# Reading side-chain swaps in an antibody against a 4-fold beta flower domain

The surface this antibody Fv covers combines short strands with loops, including a charged turn near the N-terminus. It belongs to a 4-fold beta flower domain-containing protein from Chloroflexota. All structures here are predicted, and the outcomes are scored from them rather than measured.

Target sequence: MRGVYDRKGEQFAYLQGDKLFTIEGEPTGYLRGEYIVDLQDNRVWRLVGDGLHSLDGSETIGYIGPETQLDYDY

Starting Fv: VH: QVQLQESGPGLVKPSETLSLTCAVSGYSDLDKYPKGWIRQPPGKGLEWIGSIFYGGNTLYNPSLKSRVTISVDTSKNQFSLKLSSVTAADTAVYYCAGSEYDLFEFENWGQGTLVTVSS VL: QSVLTQPPSVSAAPGQKVTISCSGSSSNIGADYVSWYQQLPGTAPKLLIYDNNKRPSGIPDRFSGSKSGTSATLGITGLQTGDEADYYCGTPDDSFNAVFGGGTKLEIK

This is the structural model for those sequences.
Amino acid sequence: MRGVYDRKGEQFAYLQGDKLFTIEGEPTGYLRGEYIVDLQDNRVWRLVGDGLHSLDGSETIGYIGPETQLDYDY
Amino acid sequence: QVQLQESGPGLVKPSETLSLTCAVSGYSDLDKYPKGWIRQPPGKGLEWIGSIFYGGNTLYNPSLKSRVTISVDTSKNQFSLKLSSVTAADTAVYYCAGSEYDLFEFENWGQGTLVTVSS
Amino acid sequence: QSVLTQPPSVSAAPGQKVTISCSGSSSNIGADYVSWYQQLPGTAPKLLIYDNNKRPSGIPDRFSGSKSGTSATLGITGLQTGDEADYYCGTPDDSFNAVFGGGTKLEIK
């Protein structure tokens, strides 16, 4: 599982496989190649490396983080 | 009003581990404050070492990644840098820095601490 | 070996203006946002410009930033002797890294 973060580093979504979820766990889209798409397969964001950008490349939306690191084992 | 202050030994022997701590004040939730380490060899430019942000997530400069650990201790309002297997090339002023705005736009900086790697 | 290219130095007289360039690539400046830092002699860097063209509180409007394509520019007008410093551009890249320019020394003559 990889978190999806805005530019401030705040998580607003996560990826599990190729499925995108809100932090509440609601399905909201998919990762399709170089794009994040909504549930109707409309392109929403472009993925370049780990960076998420607007479709026209004019804005940075945020980042897809590394695989989830569990920081609690208590 | 976030303030950062580096501390740690100014002299480290080759092959040992450089260890620094940054005390953070003026921010109530250190875990949510994006922060990192940047170094500057004498007479040279800035080099980002790595950062730590919400949830303990770390990002490391690929050229240093195998030798770097950044961690946070929220109970002490501190975060730390460990750089293993140092050489003379690691001699630099080490800064801690962070921002409420962005992971990569460093608004608040410590004063820096010189670490010399010498036999 | 900086990823972003800056001129090593620029110079101007008090009261004049200068620009400092920062040249990158489509994987950094072209896709992402630029910040600028001032480093006065013997001090830590200080953020001058964020998000390409915005100033933090306390930075006078004679400092300005812009970005076009894969390049960014810092502009300084009404130069003062206290502006003599090193200036660095910075940006994230596509691999979730921070990269800096090599720095530009501004000399006030």
């Amino acid at each position: 599982m990889r978190g999806v973060y805005d530019r401030k580093g705040e998580q607003f979504a996560y990826l599990q496989g190729d499925k995108l979820f809100t932090i509440e766990g609601e399905p909201t889209g998919y990762l399709r190649g170089e794009y994040i798409v909504d549930l109707q397969d409309n392109r929403v964001w472009r993925l370049v490396g780990d960076g998420l950008h607007s479709l026209d490349g004019s804005e940075t939306i945020g980042y897809i983080g590394p695989e989830t690191q569990l920081d609690y084992d208590y | 009003q976030v303030q950062l202050q580096e501390s740690g030994p100014g002299l480290v022997k080759p092959s040992e581990t450089l260890s620094l701590t940054c005390a953070v004040s003026g921010y109530s939730d250190l875990d949510k404050y994006p922060k990192g380490w940047i170094r500057q060899p004498p007479g040279k430019g800035l080099e980002w070492i790595g950062s730590i942000f919400y949830g303990g997530n770390t990002l490391y400069n690929p050229s240093l990644k195998s030798r770097v650990t950044i961690s946070v201790d929220t109970s002490k309002n501190q975060f730390s840098l460990k750089l293993s297997s140092v050489t003379a090339a690691d001699t630099a002023v080490y800064y801690c820095a962070g921002s409420e705005y962005d992971l990569f736009e460093f608004e608040n900086w410590g004063q820096g601490t010189l670490v010399t790697v010498s036999s | 070996q900086s990823v972003l290219t800056q001129p090593p130095s620029v110079s101007a007289a008090p009261g004049q203006k200068v620009t400092i360039s920062c040249s990158g690539s489509s994987s950094n400046i072209g896709a992402d946002y630029v910040s600028w830092y001032q480093q006065l002699p013997g001090t830590a860097p200080k953020l001058l410009i964020y998000d390409n063209n915005k100033r933090p509180s306390g930075i006078p409007d004679r400092f300005s930033g812009s970005k076009s394509g894969t390049s960014a520019t810092l502009g300084i007008t009404g130069l003062q002797t206290g502006d003599e410093a090193d200036y660095y551009c910075g940006t994230p890249d596509d691999s979730f890294n921070a990269v800096f320019g090599g720095g530009t020394k501004l000399e006030i003559k």

H: and L: mark the binder's heavy and light chains, each numbered sequentially; unprefixed residues are the target's. At the start, CDR-H2 lies against Tyr5 and Gly9, while H:Asp102, H:Glu105 and L:Asp51 form salt bridges with Arg7. The light chain also reaches Val48, Thr60 and Tyr63. Each mutant is built on, and compared with, the best design so far.

## Mutant 1: H:Glu100→Gln

H:Glu100, in CDR-H3, only grazes Lys8. The mutant is expected to be a weaker binder and is dropped. It has no reliable pose, so contacts cannot explain the loss, though removing a negative charge near a lysine may contribute.

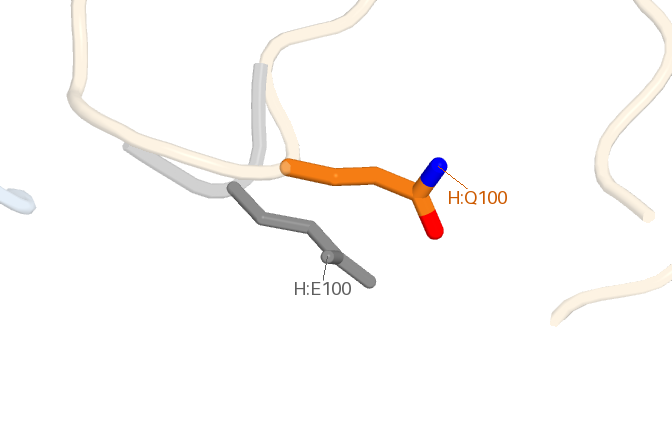
H:Glu100→Gln, with the old side chain gray and the new one orange; target residues, blue in these close-ups, are too distant to appear. Dashes in these pictures mark polar contacts in a single prediction; a bond that most other predictions lack is treated as absent in the text.

## Mutant 2: H:Tyr54→Leu + H:Asn57→Ile + H:Tyr101→Asn

In CDR-H2, H:Tyr54 brushes Gly9 and H:Asn57 hydrogen-bonds to Tyr5. H:Tyr101, in CDR-H3, skims Arg7 and Lys8. The combination is superior by the score, and all three swaps are kept.

H:Leu54 now packs against Tyr5 and H:Ile57 against Pro66. H:Asn101 stays marginal, while H:Leu103 gains packing with Arg7. Added nonpolar contact plausibly outweighs the lost hydrogen bond, but no single swap can be credited.

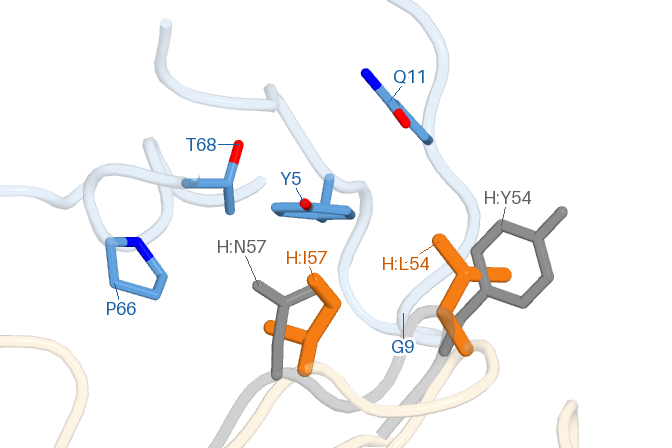
H:Tyr54→Leu + H:Asn57→Ile near Tyr5, Gly9 and Pro66.

## Mutant 3: L:Tyr33→Arg

L:Tyr33, in CDR-L1, rests against Arg7 and Thr60 and hydrogen-bonds to Tyr63. Its replacement is far inferior by the score, so tyrosine stays. No convincing pose emerges. In this setting, arginine may not make up for the ring's contacts while bringing positive charge near Arg7.

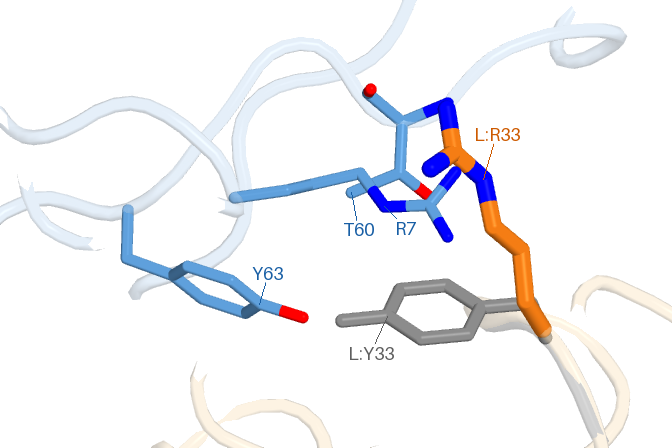
L:Tyr33→Arg laid onto the earlier pose, with Arg7, Thr60 and Tyr63.

## Mutant 4: H:Leu54→Gln

H:Leu54 packs against Tyr5. With glutamine, the Fv is expected to be a stronger binder and becomes the best design so far. The new amide hydrogen-bonds to the backbone of Gln11. This swap stands alone, suggesting that the position benefits from a polar tip that can reach the target's main chain.

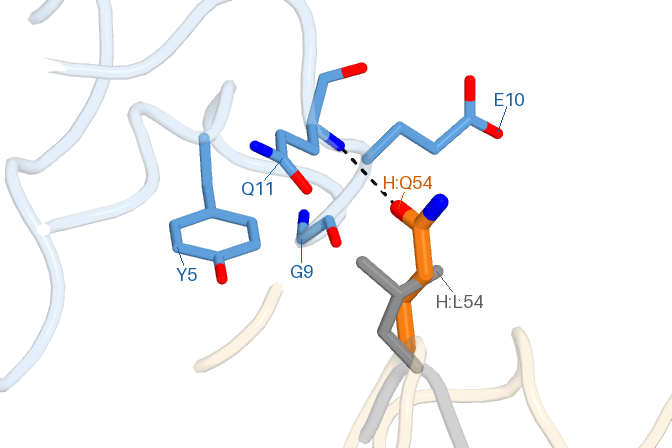
H:Leu54→Gln beside Tyr5 and Gln11.

## Mutant 5: H:Gln54→Phe + L:Ser95→Tyr

H:Gln54 bonds to the Gln11 backbone, while L:Ser95, in CDR-L3, hardly reaches Asp50. The pair is inferior by the score and is set aside.

H:Phe54 lies against Tyr5 and Gln11, L:Tyr95 grazes Gly49 and Asp50, and H:Lys32 gains a salt bridge with Glu10. Phenylalanine cannot make glutamine's hydrogen bond, a likely cost, although the two swaps are not separated.

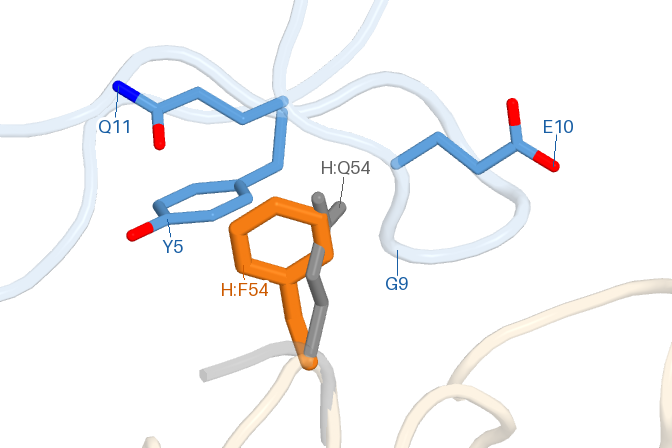
H:Gln54→Phe beside Tyr5, Glu10 and Gln11.

## Mutant 6: H:Leu103→Ile + L:Asp94→Tyr + L:Ser95→Tyr

H:Leu103, in CDR-H3, pairs backbones with Arg7 and packs against Gly9 and Tyr63. In CDR-L3, L:Asp94 contacts Val48 and pairs backbones with Asp50, which L:Ser95 brushes. A much weaker binder is expected, and nothing is kept. Without a dependable pose the cause is unclear, but disturbing two backbone anchors at once may be too much.

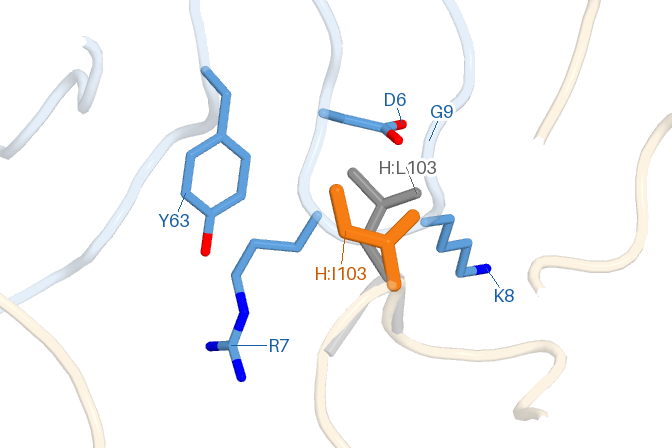
H:Leu103→Ile beside Arg7, Gly9 and Tyr63.

## Mutant 7: L:Gly30→Pro + L:Ser95→Tyr

L:Gly30, in CDR-L1, has no lasting target contact, and L:Ser95 just reaches Asp50. This mutant is superior by the score, so both swaps carry forward.

L:Pro30 skims Thr60, and L:Tyr95 packs against Gly49, where the absence of a side chain lets a ring approach the backbone. Proline may also stiffen its loop. Together, these effects seem to outweigh two lost hydrogen bonds, from L:Ala31 to His53 and from L:Tyr33 to Tyr63.

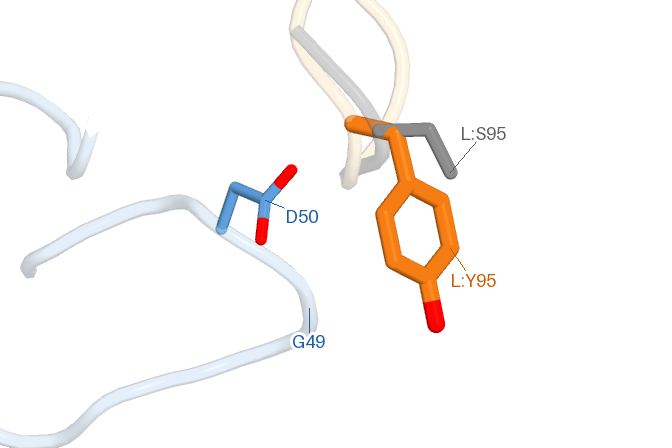
L:Ser95→Tyr next to Gly49 and Asp50.

## Mutant 8: H:Pro34→Asn + H:Leu103→Ile

H:Pro34, in CDR-H1, grazes Lys8. H:Leu103 bonds to the Arg7 backbone and packs against Arg7, Lys8, Gly9 and Tyr63. By the score the result is far inferior, and it is discarded.

H:Asn34 remains peripheral, and H:Ile103 keeps all of leucine's contacts except Gly9. The pose shifts, however: H:Phe53 leaves Tyr5 and Gly9, and L:Asp94 trades its Asp50 bond for one to His53. Losing proline's rigidity may contribute, but either swap could be responsible.

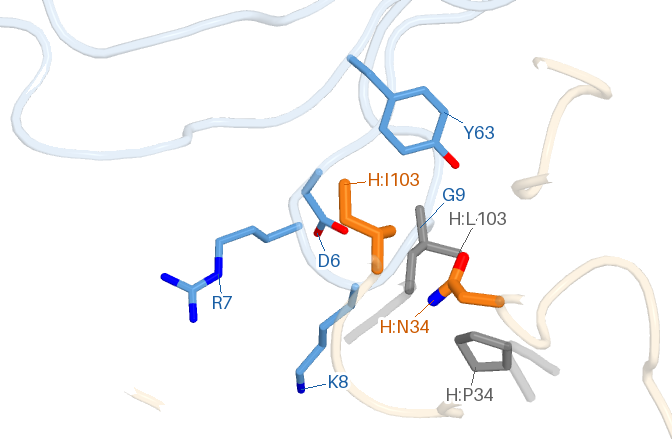
H:Pro34→Asn + H:Leu103→Ile around Arg7, Lys8, Gly9 and Tyr63.

## Mutant 9: H:Phe53→Trp + L:Asp94→Met + L:Phe96→Val

H:Phe53, in CDR-H2, covers Tyr5, Gly9 and Tyr63. L:Asp94 touches Val48 and pairs backbones with Asp50 and Gly51, while L:Phe96 rests on Gly51 and Tyr63. The mutant is expected to be a much weaker binder and goes no further.

H:Trp53 retains only Gly9. L:Met94 moves to Gly49 and loses the Gly51 bond, L:Val96 meets Asp50 and Tyr63, and L:Tyr95 leaves Gly49. Resizing both aromatic side chains may spoil the fit.

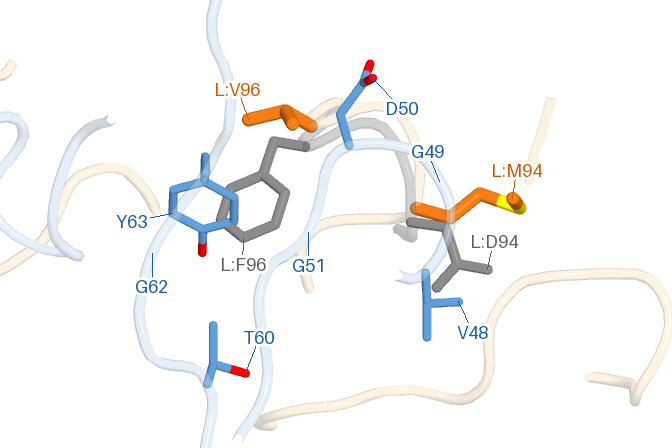
L:Asp94→Met + L:Phe96→Val near Val48, Asp50, Gly51 and Tyr63.

## Mutant 10: L:Asp94→Tyr

L:Asp94 contacts Val48 and makes backbone bonds to Asp50 and Gly51. Tyrosine proves far inferior by the score, so aspartate remains. The ring packs against Val48 and His53, but both backbone bonds disappear. A bulky side chain probably displaces the loop, a cost that extra packing does not repay.

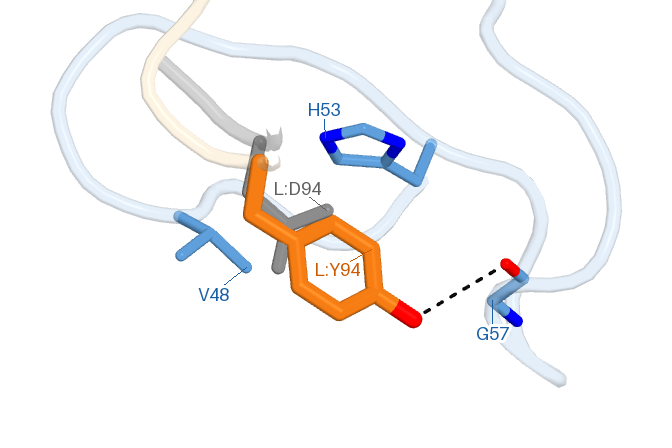
L:Asp94→Tyr near Val48 and His53, with the old binder laid onto the new pose.

## Mutant 11: H:Phe53→Asn + L:Asp32→Glu + L:Asp51→Gln

H:Phe53 packs against Tyr5, Gly9 and Tyr63. L:Asp32 (CDR-L1) and L:Asp51 (CDR-L2) both form salt bridges with Arg7; L:Asp32 also contacts Glu59 and hydrogen-bonds to Thr60. The prediction is a far weaker binder, and the swaps are dropped. No trustworthy pose is found. Removing a ring, lengthening one acid and neutralizing another could each hurt.

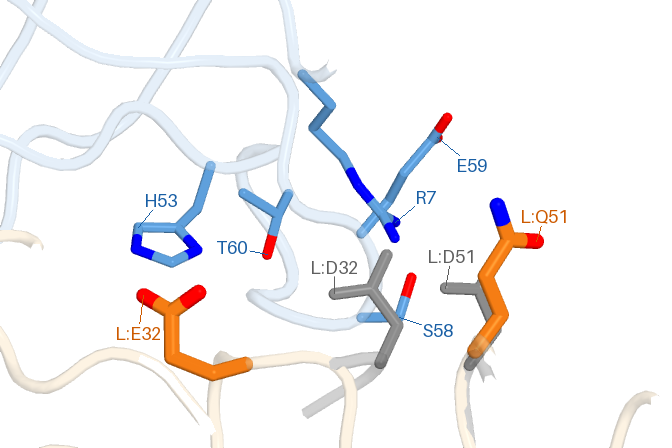
L:Asp32→Glu + L:Asp51→Gln laid onto the earlier pose, near Arg7, Glu59 and Thr60.

## Mutant 12: H:Phe53→Met + H:Ile57→Thr + L:Asp51→Glu

H:Phe53 spans Tyr5, Gly9 and Tyr63, H:Ile57 sits against Pro66, and L:Asp51 pairs with Arg7. This trio is much inferior by the score and is not retained.

H:Met53 loses only Tyr63, H:Thr57 keeps Pro66 and adds a hydrogen bond to Tyr5, and L:Glu51 preserves the salt bridge. These modest changes do not explain so large a drop.

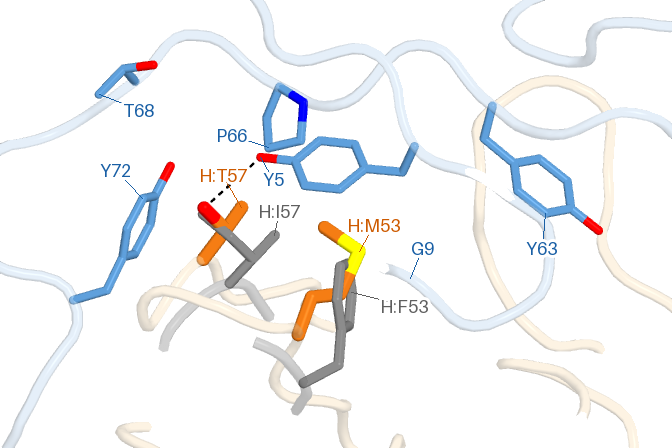
H:Phe53→Met + H:Ile57→Thr near Tyr5, Gly9, Tyr63 and Pro66.

## Mutant 13: H:Leu59→Lys + L:Tyr33→Phe + L:Asp94→Ser

H:Leu59, in CDR-H2, brushes Tyr63. L:Tyr33 packs against Arg7 and Thr60, and L:Asp94 holds Val48, Asp50 and Gly51. Expected binding is much weaker, leaving the best design so far unchanged.

H:Lys59 grazes Asp50, and L:Phe33 keeps tyrosine's packing. L:Ser94 exchanges its contacts for a backbone bond to His53. Elsewhere, H:Phe53 leaves Tyr5 and Gly9, and H:Glu105 loses Arg7. The cost seems spread across both chains.

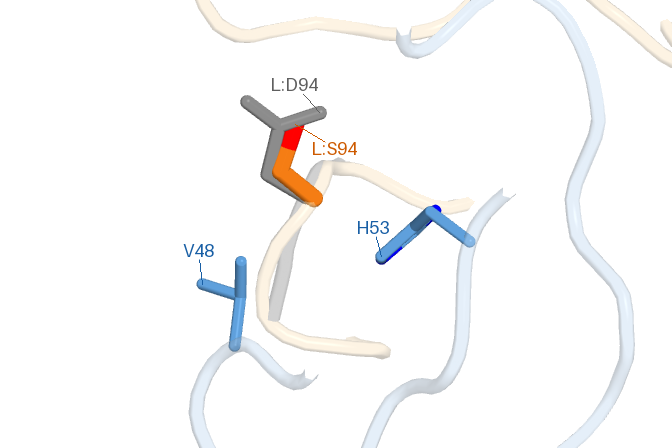
L:Asp94→Ser near Val48 and His53, with the old binder laid onto the new pose.

## Mutant 14: H:Ile57→Leu + H:Glu105→Asp + L:Tyr95→Asn

H:Ile57 packs against Pro66 and L:Tyr95 against Gly49, while H:Glu105, in CDR-H3, forms a salt bridge with Arg7. The mutant is far inferior by the score and is abandoned.

H:Leu57 keeps Pro66, but H:Asp105 has no stable contact and L:Asn95 only skims Gly49. H:Phe53 again loses Tyr5 and Gly9. The shorter side chains at H:105 and L:95 may surrender contacts with nothing gained in exchange.

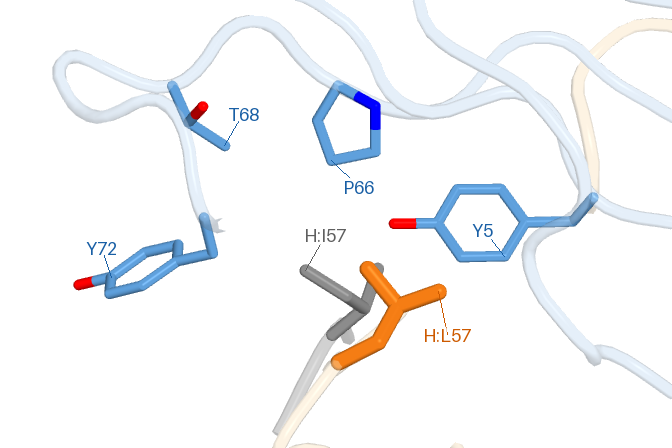
H:Ile57→Leu beside Tyr5 and Pro66.

## Mutant 15: H:Gly55→Ile + L:Tyr95→Phe

H:Gly55, in CDR-H2, makes no consistent target contact; L:Tyr95 lies on Gly49. The pair is expected to give a much weaker binder, and neither swap is kept.

H:Ile55 finds no partner, and L:Phe95 merely brushes Asp50. L:Phe96 gains Gly65, while H:Leu103 loses its Arg7 packing. Isoleucine's branched side chain may strain the loop, or tyrosine's hydroxyl may help seat the ring.

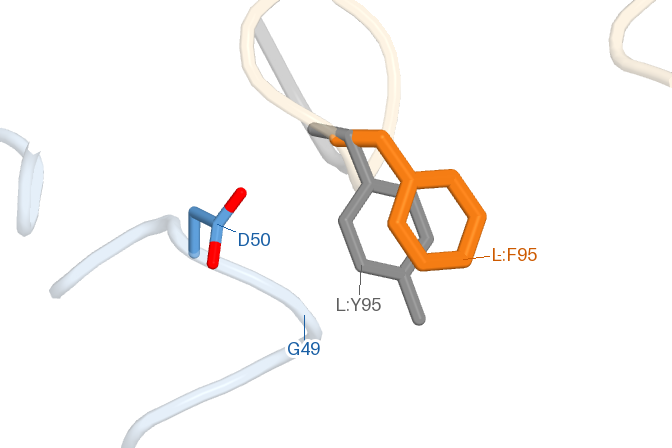
L:Tyr95→Phe next to Gly49 and Asp50.

## Mutant 16: H:Gly55→Asn + H:Leu103→Ile + L:Tyr33→Arg

H:Gly55 has no regular partner. H:Leu103 bonds to the Arg7 backbone and packs against Arg7, Lys8, Gly9 and Tyr63, while L:Tyr33 rests on Arg7 and Thr60. The combination is expected to be a stronger binder, and all three swaps are kept.

The pose shifts. H:Asn55 hydrogen-bonds to Tyr5 and Gln11. H:Ile103 gives up only Tyr63, and H:Ile57 moves from Pro66 onto Tyr5 and Tyr63. L:Arg33 packs against Arg7, despite their like charges, and forms a salt bridge with Glu59. H:Glu105 and L:Asp51 both lose their salt bridges with Arg7.

Two of these swaps appeared earlier in much inferior mutants. The new pose and polar contacts may accommodate them, though no swap is isolated here.

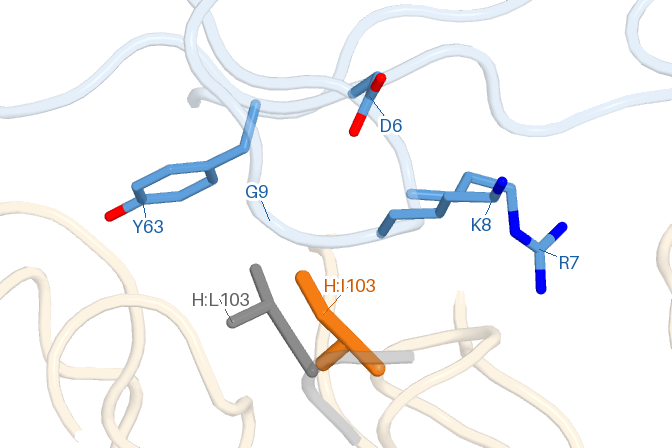
H:Leu103→Ile beside Arg7, Lys8, Gly9 and Tyr63.

## What this target wants from a binder

Mutant 16 is the overall best. It has a confidently modelled interface and is expected to be a much stronger binder than the starting Fv.

Final Fv: VH: QVQLQESGPGLVKPSETLSLTCAVSGYSDLDKYPKGWIRQPPGKGLEWIGSIFQNGITLYNPSLKSRVTISVDTSKNQFSLKLSSVTAADTAVYYCAGSENDIFEFENWGQGTLVTVSS VL: QSVLTQPPSVSAAPGQKVTISCSGSSSNIPADRVSWYQQLPGTAPKLLIYDNNKRPSGIPDRFSGSKSGTSATLGITGLQTGDEADYYCGTPDDYFNAVFGGGTKLEIK

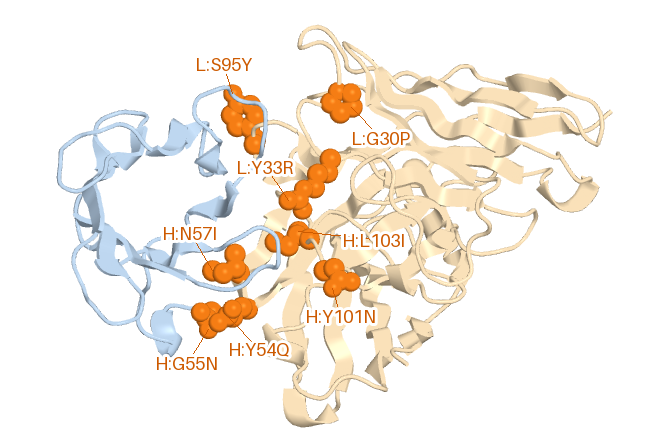
The final complex, with the target pale blue, the binder pale orange and side chains that differ from the start as orange spheres.

Around Tyr5, Gly9 and Gln11, the predictions favor nonpolar packing from H:Phe53 and H:Ile57, flanked by hydrogen-bonding amides at H:54 and H:55. At Arg7, they favor salt bridges from H:Asp102 and L:Asp32, with an aliphatic residue at H:103 pairing backbones. Around Gly49 and Tyr63, they favor the rings of L:Tyr95 and L:Phe96 beside a small, acidic L:Asp94.

The predictions argue against neutralizing H:Glu100 or placing tyrosine at L:94. Replacing H:Phe53 also fares poorly, although it is only tested alongside other swaps. L:Arg33 and H:Ile103 are favored only together with H:Asn55, in a pose where the arginine reaches Glu59, so they should not be assumed to help individually.